A nanobody against a Vibrio DUF413 domain-containing protein

The nanobody covered a mostly helical surface of a DUF413 domain-containing protein from Vibrio, where leucines lay among histidines, a glutamine, a tyrosine and glutamates. All structures and all gains or losses in binding described here were computed, and none was checked by experiment.

Target sequence: MSDIEVRVGQKRFFDNKKFPRGFGKSGDFTLVEADLLTTYGETLNSLQHGELEPENSEEKHFLKVLENPGKAKTKLEKVWLKYHKIAYGRRTFHTLHTMSKQSEDEESDDVVTIDDE

Starting nanobody: EVQLLESGGGEVQPGGSLRLSCAASGFTILLFAMSWYRQAPGKQREWVSTINPSGNTYYAESVKGRFTISRDNAKNTLYLQMSSLRAEDTAVYYCAKVPPGILASSVGASDIDYWGQGTLVTVKP

Co-folded model of the target and the binder:
Amino acid sequence: MSDIEVRVGQKRFFDNKKFPRGFGKSGDFTLVEADLLTTYGETLNSLQHGELEPENSEEKHFLKVLENPGKAKTKLEKVWLKYHKIAYGRRTFHTLHTMSKQSEDEESDDVVTIDDE
Amino acid sequence: EVQLLESGGGEVQPGGSLRLSCAASGFTILLFAMSWYRQAPGKQREWVSTINPSGNTYYAESVKGRFTISRDNAKNTLYLQMSSLRAEDTAVYYCAKVPPGILASSVGASDIDYWGQGTLVTVKP
Repeated sequence: MSDIEVRVGQKRFFDNKKFPRGFGKSGDFTLVEADLLTTYGETLNSLQHGELEPENSEEKHFLKVLENPGKAKTKLEKVWLKYHKIAYGRRTFHTLHTMSKQSEDEESDDVVTIDDE
Repeated sequence: EVQLLESGGGEVQPGGSLRLSCAASGFTILLFAMSWYRQAPGKQREWVSTINPSGNTYYAESVKGRFTISRDNAKNTLYLQMSSLRAEDTAVYYCAKVPPGILASSVGASDIDYWGQGTLVTVKP
């Protein structure tokens, strides 16, 4: 495990709605990716939503990565972006900084992503 | 660059309905809280509703039960469904992007990094 300065969450992170069998059994994540989400996901989620103030440079950088996904450096940051693409986004997320516009509705222009509570 | 373009405003009778849209470009709304604000003539801009990245929604007391915020991440578009409209709802409605790290339940106008140009909603007296 790299020296991750992001605080470990106070509880393990799950998304039972989007990943009812857990991240590791979904087929979308490697074991390392699932462990990162489970271990740090509560902290990242809280930082993103403003429920927690950043306390160190990695946590502050994470907020900058949300503004500019192309600045993602760490595996933790990249897996968080991947999680959001799969759970709440659609096919266009993987094209954010590399393709600009042309592939936004290519193969998987399907998922209704309107979330009413 | 970041742009927010509201549409769907117009005139409506009391009790009527409108759906406002806000097309976002230059960023993906997926990762952010997004808000609606409104400004009536002679008044300060007031918060109406916010939706956070996880899809949780928050409403000003004056619109709770009548307005529904939603978004379509695939179309990069924010919506406000307005029902049971009253004369007091007459205002210019603004779409707003909330920077990350701001509580959706307590976001204020000074926290907003980008605003749309607004769309006028007029509810006839």

Numbering is sequential along each chain and follows no antibody scheme. At the start, the binder's CDR1 lay against target Gln48, Leu66, Glu67, Leu81, His84 and Tyr88, while CDR2 met Gln48 and His49. CDR3 reached Gln48, Glu51, Leu63, Leu66 and Glu67, and the framework touched Tyr88 and Arg90. Each variant carried one binder mutation and was compared with the running best from which it was made.

The first variant carried Ser54→Arg in CDR2, where the serine hydrogen-bonded to target His49. Predicted affinity decreased sharply. The binder could no longer be placed reliably, so there were no new contacts to read, but arginine may have been too long for the space beside His49.

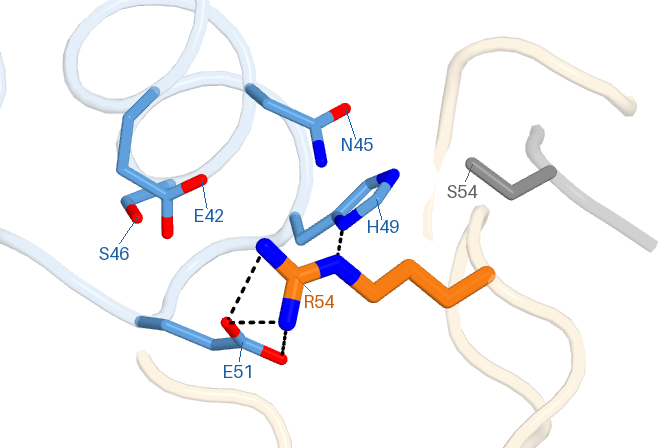
Binder Ser54→Arg, with the old side chain gray, the new one orange, and target Glu42, Asn45, Ser46, His49 and Glu51 blue. Dashes in these pictures mark polar contacts in a single prediction; some don't hold up in repeat predictions, and the text doesn't count them.

Ile112→Met changed a CDR3 residue with no persistent target contact. It was predicted to be neutral and was not kept. Methionine did not engage the target either, which probably explained the indifference.

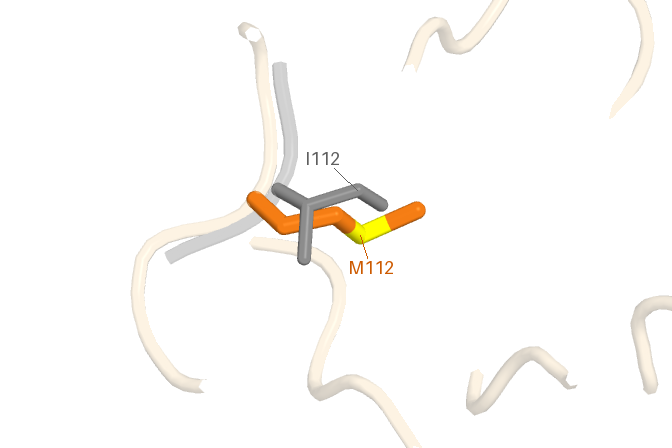
Binder Ile112→Met, with no target residue near enough to draw.

Thr57→Gln, in CDR2, also replaced a residue without a stable partner on the target. The mutation was expected to enhance affinity, and this variant became the running best. Glutamine formed no lasting contact, so the contacts did not explain the gain.

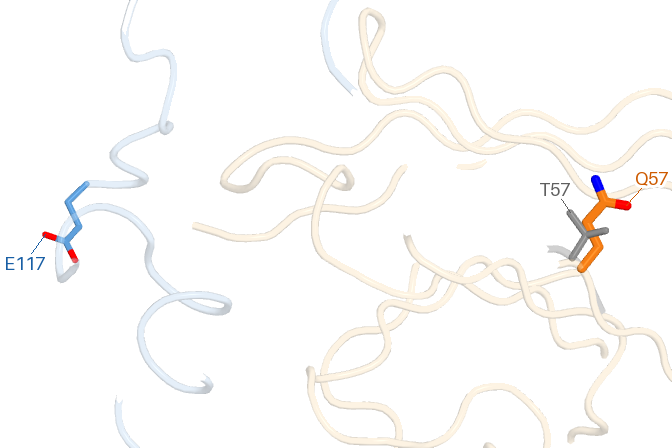
Binder Thr57→Gln, shown with target Glu117.

Ser54→Arg was then made on the Gln57 background, where the serine only grazed target Asn45, His49 and Tyr88. It was computed to be strongly unfavorable. Again no dependable binding arrangement emerged, suggesting that even a lightly engaged serine could occupy a spot unsuited to a large, charged side chain.

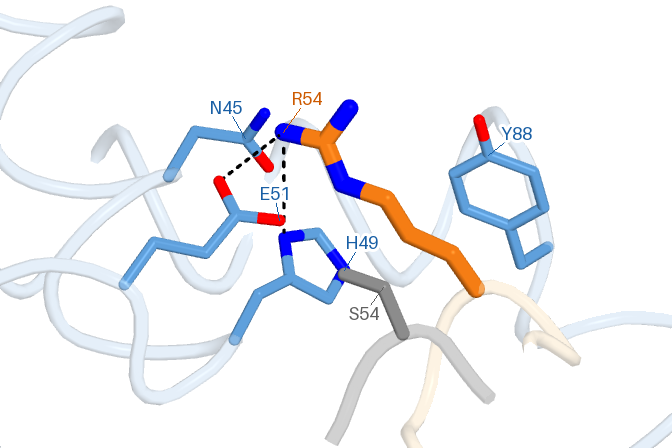
Binder Ser54→Arg with target Asn45, His49, Glu51 and Tyr88.

Pro99→Lys replaced a CDR3 proline that just brushed target Glu67. Predicted affinity fell steeply. The lysine found no steady partner, and the binder shifted. Although its Pro53 gained packing against target Gln48, its Lys97 lost a salt bridge to Glu67, Pro100 left Leu66, and Gly101 lost a backbone hydrogen bond to Gln48. Proline restricts the backbone, and here it probably held its neighbors in position.

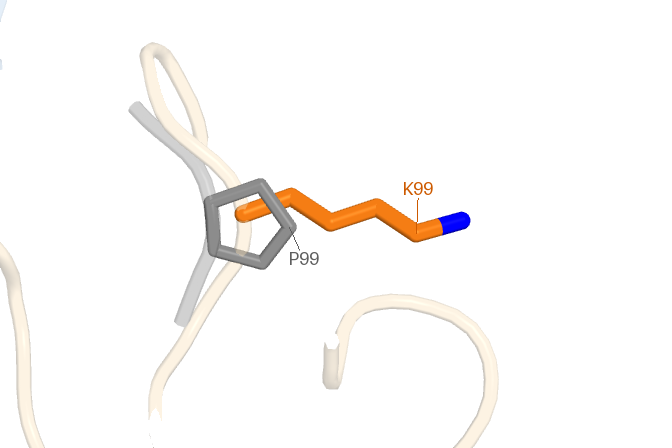
Binder Pro99→Lys, with the old binder overlaid on the new pose and no target residue near enough to draw.

Leu30→Ile altered a CDR1 side chain resting on target His84 and Tyr88. It was predicted to be neutral, and leucine stayed. Isoleucine kept both partners in a shifted pose, while binder Pro53 gained contact with target Gln48 and binder Leu31 lost it with Leu81. Either aliphatic shape seemed adequate against these rings.

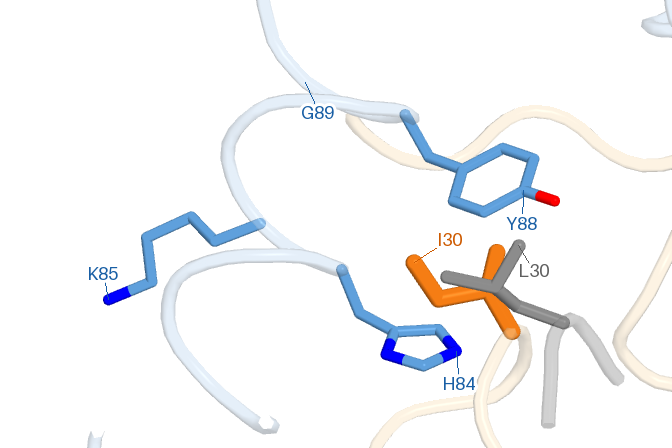
Binder Leu30→Ile beside target His84, Lys85, Tyr88 and Gly89.

Gly101→Ser added a side chain where the CDR3 backbone hydrogen-bonded to the backbone of target Gln48. It was predicted to be highly deleterious. The model gave no trustworthy pose. Such a close approach may have required the absence of a side chain, or backbone angles that glycine adopts most easily.

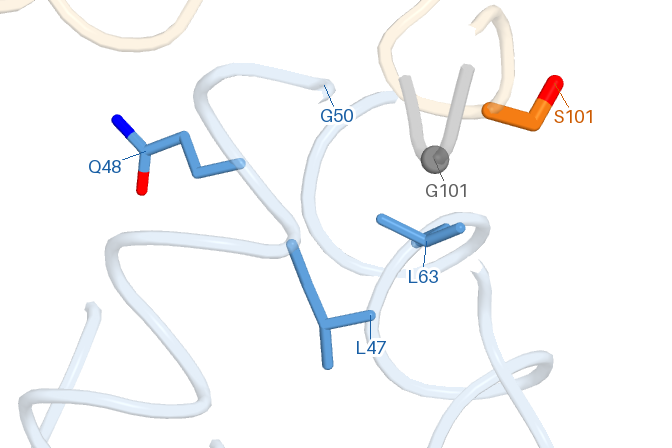
Binder Gly101→Ser with target Leu47, Gln48, Gly50 and Leu63.

Leu31→Ile changed a CDR1 residue that sat among target Leu66, Leu81 and His84 and hydrogen-bonded through its backbone to Gln48. The mutation was expected to reduce affinity greatly. No convincing complex was found. Since the two side chains are equal in size, the likely problem was shape: isoleucine branches next to the backbone and may have crowded it.

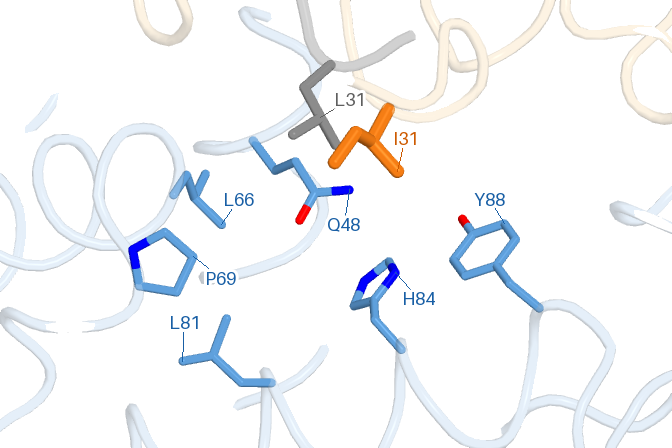
Binder Leu31→Ile among target Gln48, Leu66, Pro69, Leu81, His84 and Tyr88.

Thr28→Ser removed a methyl group from a CDR1 residue with no consistent target contact. It was computed to be unfavorable. Serine was equally unengaged, but binder Leu31 lost its packing on target Leu81 and binder Lys97 its salt bridge to Glu67, while binder Ser54 gained packing and a backbone hydrogen bond with His49. The effect was presumably indirect, perhaps through the shape of CDR1.

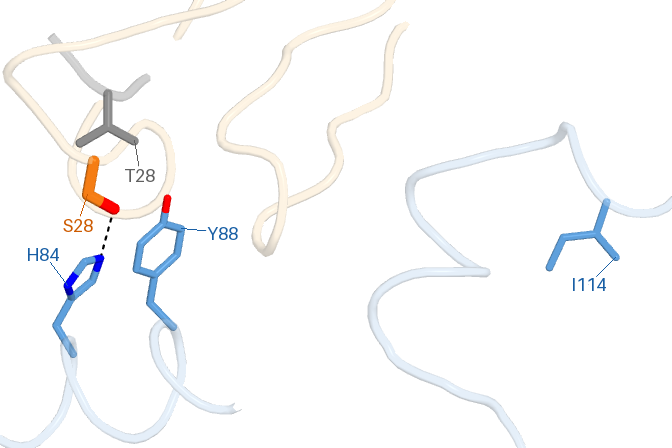
Binder Thr28→Ser with target His84, Tyr88 and Ile114.

Next door, Phe27→Trp enlarged an aromatic residue that had no regular contact with the target. Predicted affinity was essentially unchanged, and the running best stood. The larger ring likewise found no steady partner.

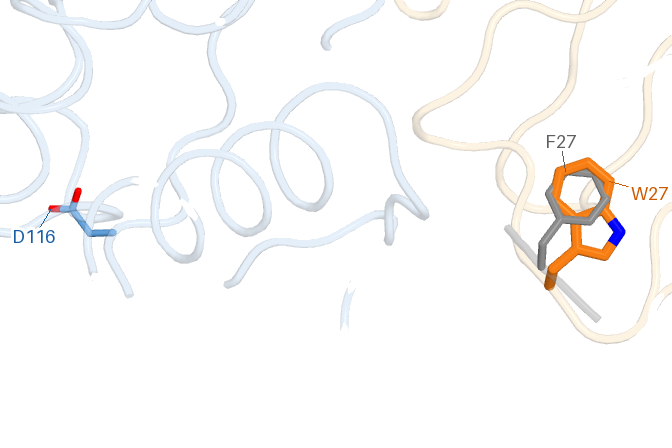
Binder Phe27→Trp, shown with target Asp116.

Leu103→Arg replaced a CDR3 leucine that lightly touched target His49, Gly50 and Glu51. Predicted affinity increased, and Arg103 joined Gln57 in the running best. The pose shifted, with the arginine lying against Glu51 and forming a salt bridge to it. A long, positive side chain probably suited this acidic loop residue better than a hydrophobic one did.

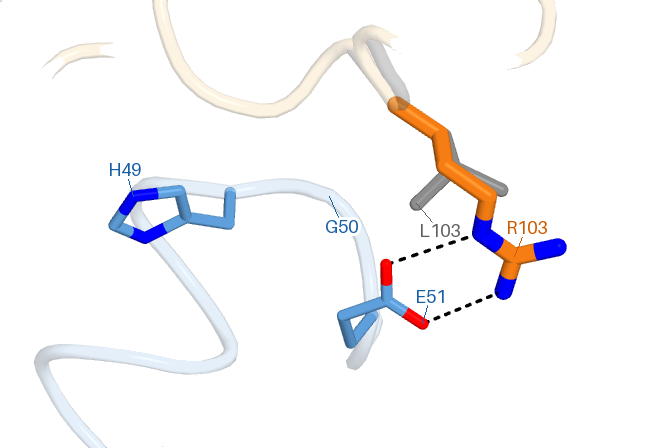
Binder Leu103→Arg with target His49, Gly50 and Glu51, the old binder overlaid on the new pose.

Phe32→Leu exchanged a CDR1 ring that lay against target Leu66 and Glu67 for a smaller aliphatic group. It was computed to be strongly favorable and was carried forward in the running best. Leucine retained the Glu67 contact, while binder Thr28 picked up packing on target Pro69 and binder Pro53 on Gln48. Removing bulk may have let the surrounding loops settle more closely on the helices.

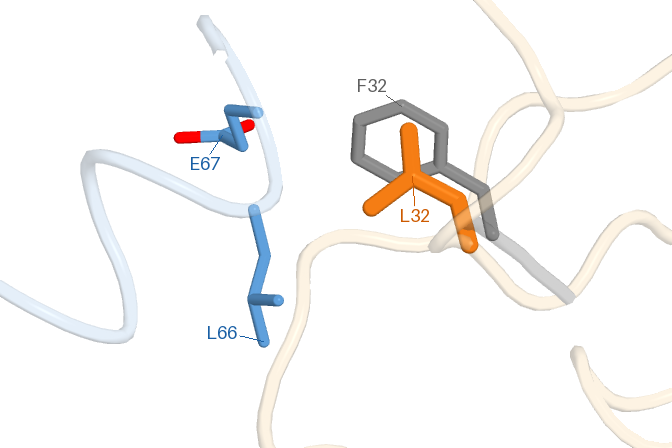
Binder Phe32→Leu beside target Leu66 and Glu67.

Leu30→Phe put a ring where leucine leaned on target His84 and Tyr88. It was predicted to be neutral and was not adopted. Phenylalanine kept those partners and also reached Lys85 and Gly89. The binder moved, its Leu32 meeting target Leu66, its Thr28 leaving Pro69 and its Gly101 losing the hydrogen bond to Gln48. The gains and losses plausibly cancelled.

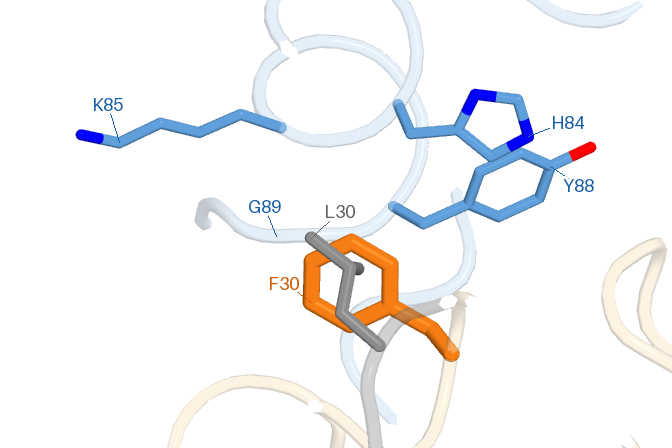
Binder Leu30→Phe with target His84, Lys85, Tyr88 and Gly89.

Pro100→Lys changed the CDR3 residue nestled against target Leu63, Leu66 and Glu67. It was expected to reduce affinity. Lysine contacted target Leu63, Lys64 and Glu67 and made a backbone hydrogen bond to Glu67, but no longer touched Leu66, which binder Leu32 now met. Binder Gly101 also lost its bond to Gln48. A long, positive side chain was probably a poor match for a leucine patch bordered by Lys64.

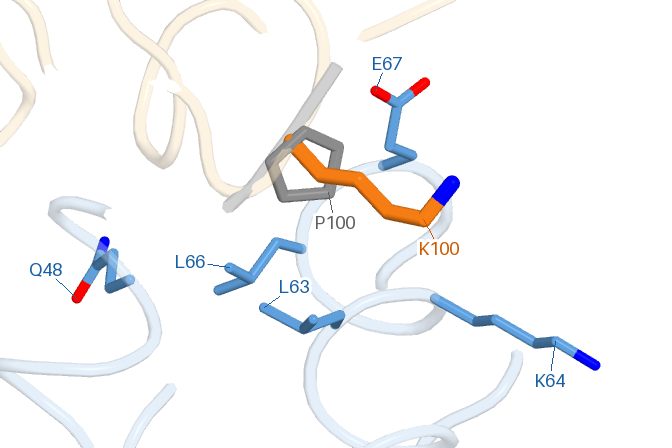
Binder Pro100→Lys with target Gln48, Leu63, Lys64, Leu66 and Glu67.

Pro100→Ala placed a methyl group on the same patch of target Leu63, Leu66 and Glu67. Predicted affinity stayed about level, and proline was retained. Alanine preserved all those contacts and added a backbone hydrogen bond to Glu67, while binder Leu32 gained packing on Leu66. Taken with the lysine result, this suggested that a compact, nonpolar side chain mattered more than the ring itself.

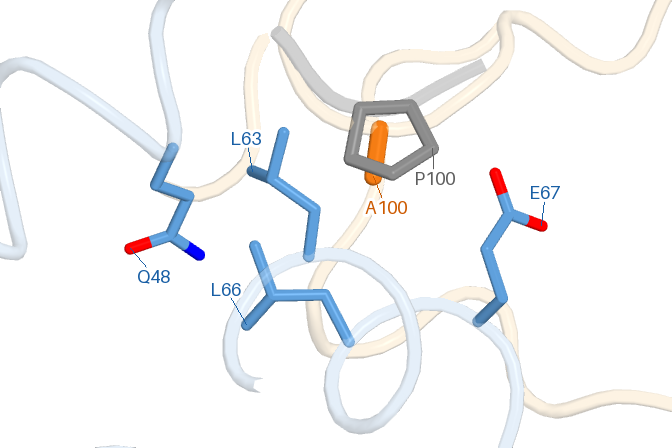
Binder Pro100→Ala with target Gln48, Leu63, Leu66 and Glu67.

Leu30→Gln introduced an amide in place of the leucine lying on target His84 and Tyr88. It was computed to be neutral, leaving the running best unchanged. Glutamine packed against both rings and hydrogen-bonded to His84. In the shifted pose, binder Leu32 took over target Leu66 from binder Leu31, and binder Thr28 and Gly101 lost their respective links to Pro69 and Gln48. Position 30 appeared tolerant of any tested side chain that covered the two rings.

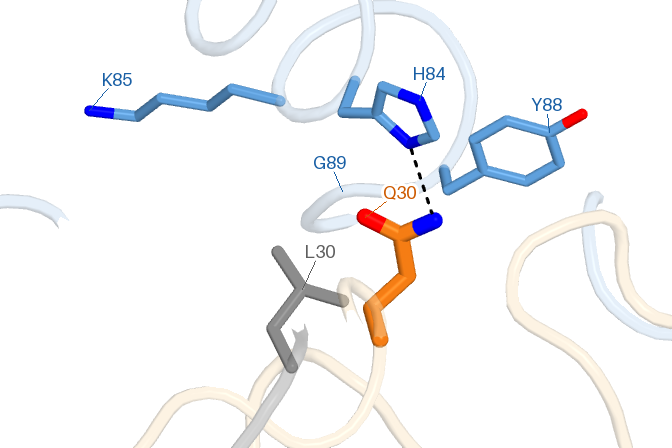
Binder Leu30→Gln beside target His84, Lys85, Tyr88 and Gly89.

Leu31→His set a polar ring where leucine contacted target Leu66, Leu81 and His84 and bonded through its backbone to Gln48. It was predicted to be neutral and was not carried forward. Histidine kept all of these interactions, reached target Pro69 and hydrogen-bonded to the backbone of Leu66. The cost of burying a polar group may have offset the additions. Like leucine, histidine branches farther from the backbone than isoleucine does, which could explain its acceptance.

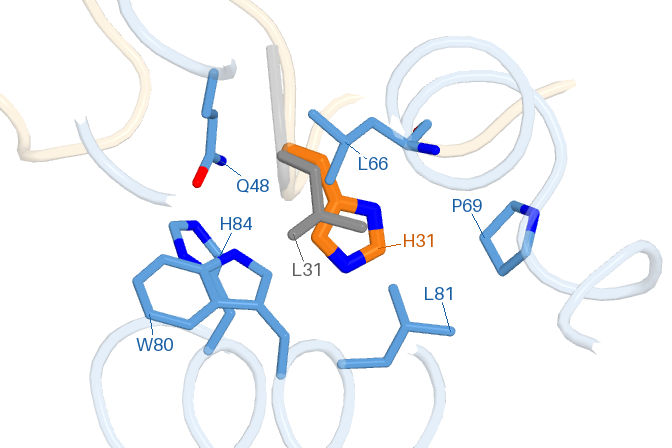
Binder Leu31→His among target Gln48, Leu66, Pro69, Trp80, Leu81 and His84.

Leu31→Gly removed the side chain lying among target Leu66, Leu81 and His84. It was predicted to be deleterious. Only the backbone hydrogen bond to Gln48 remained at this position. Binder Leu30 gained a backbone hydrogen bond to target His84 and binder Ser54 packed against Tyr88, but these apparently did not make up for the vacated space.

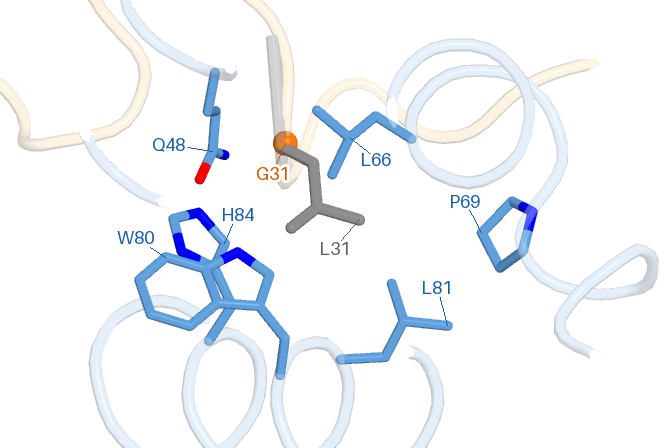
Binder Leu31→Gly among target Gln48, Leu66, Pro69, Trp80, Leu81 and His84.

The best design overall combined Thr57→Gln, Leu103→Arg and Phe32→Leu. Its predicted affinity was far higher than that of the starting nanobody, and its interface was modelled with confidence.

Final nanobody: EVQLLESGGGEVQPGGSLRLSCAASGFTILLLAMSWYRQAPGKQREWVSTINPSGNQYYAESVKGRFTISRDNAKNTLYLQMSSLRAEDTAVYYCAKVPPGIRASSVGASDIDYWGQGTLVTVKP

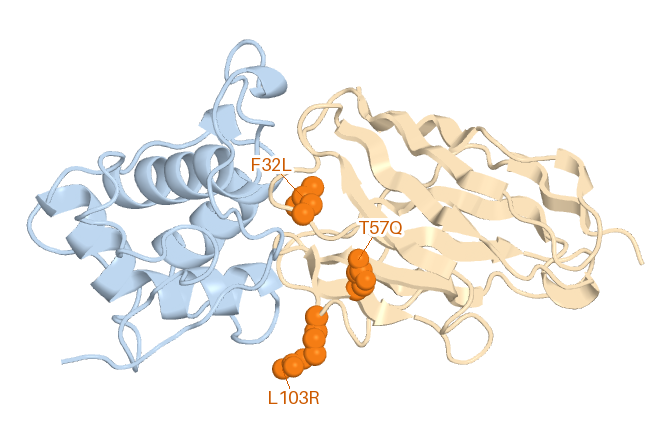
The whole final complex, with the target pale blue, the binder pale orange and the side chains that differ from the start as orange spheres.

Against this target, the predictions favored a binder with CDR1 fitted closely to the helices. Position 31 needed to fill the space among target Leu66, Leu81 and His84, as leucine or histidine did. Position 32 did much better with leucine than phenylalanine beside target Glu67, whereas position 30 accepted aliphatic, aromatic or amide side chains over His84 and Tyr88. In CDR2, the predictions favored the small Ser54 beside target His49, which binder Asn52 and Pro53 also contacted, and Gln57 for reasons that remained unclear. Framework Asn73 bonded to the backbone of target Tyr88 but was never varied.

In CDR3, the favored arrangement had proline at 99, proline or alanine at 100 against the target's leucines, glycine at 101 and arginine at 103 beside target Glu51. That arginine still packed against Glu51 in the final model, although the salt bridge was no longer evident. Binder Lys97 paired with target Glu67, and both variants that lost this pairing had lower predicted affinity, though neither isolated its role. The changes to avoid were arginine at 54, lysine at 99 or 100, serine at 28 or 101, and isoleucine or glycine at 31. Extra contacts alone did not reliably raise predicted affinity, and added positive charge was favored only where it formed a salt bridge on introduction.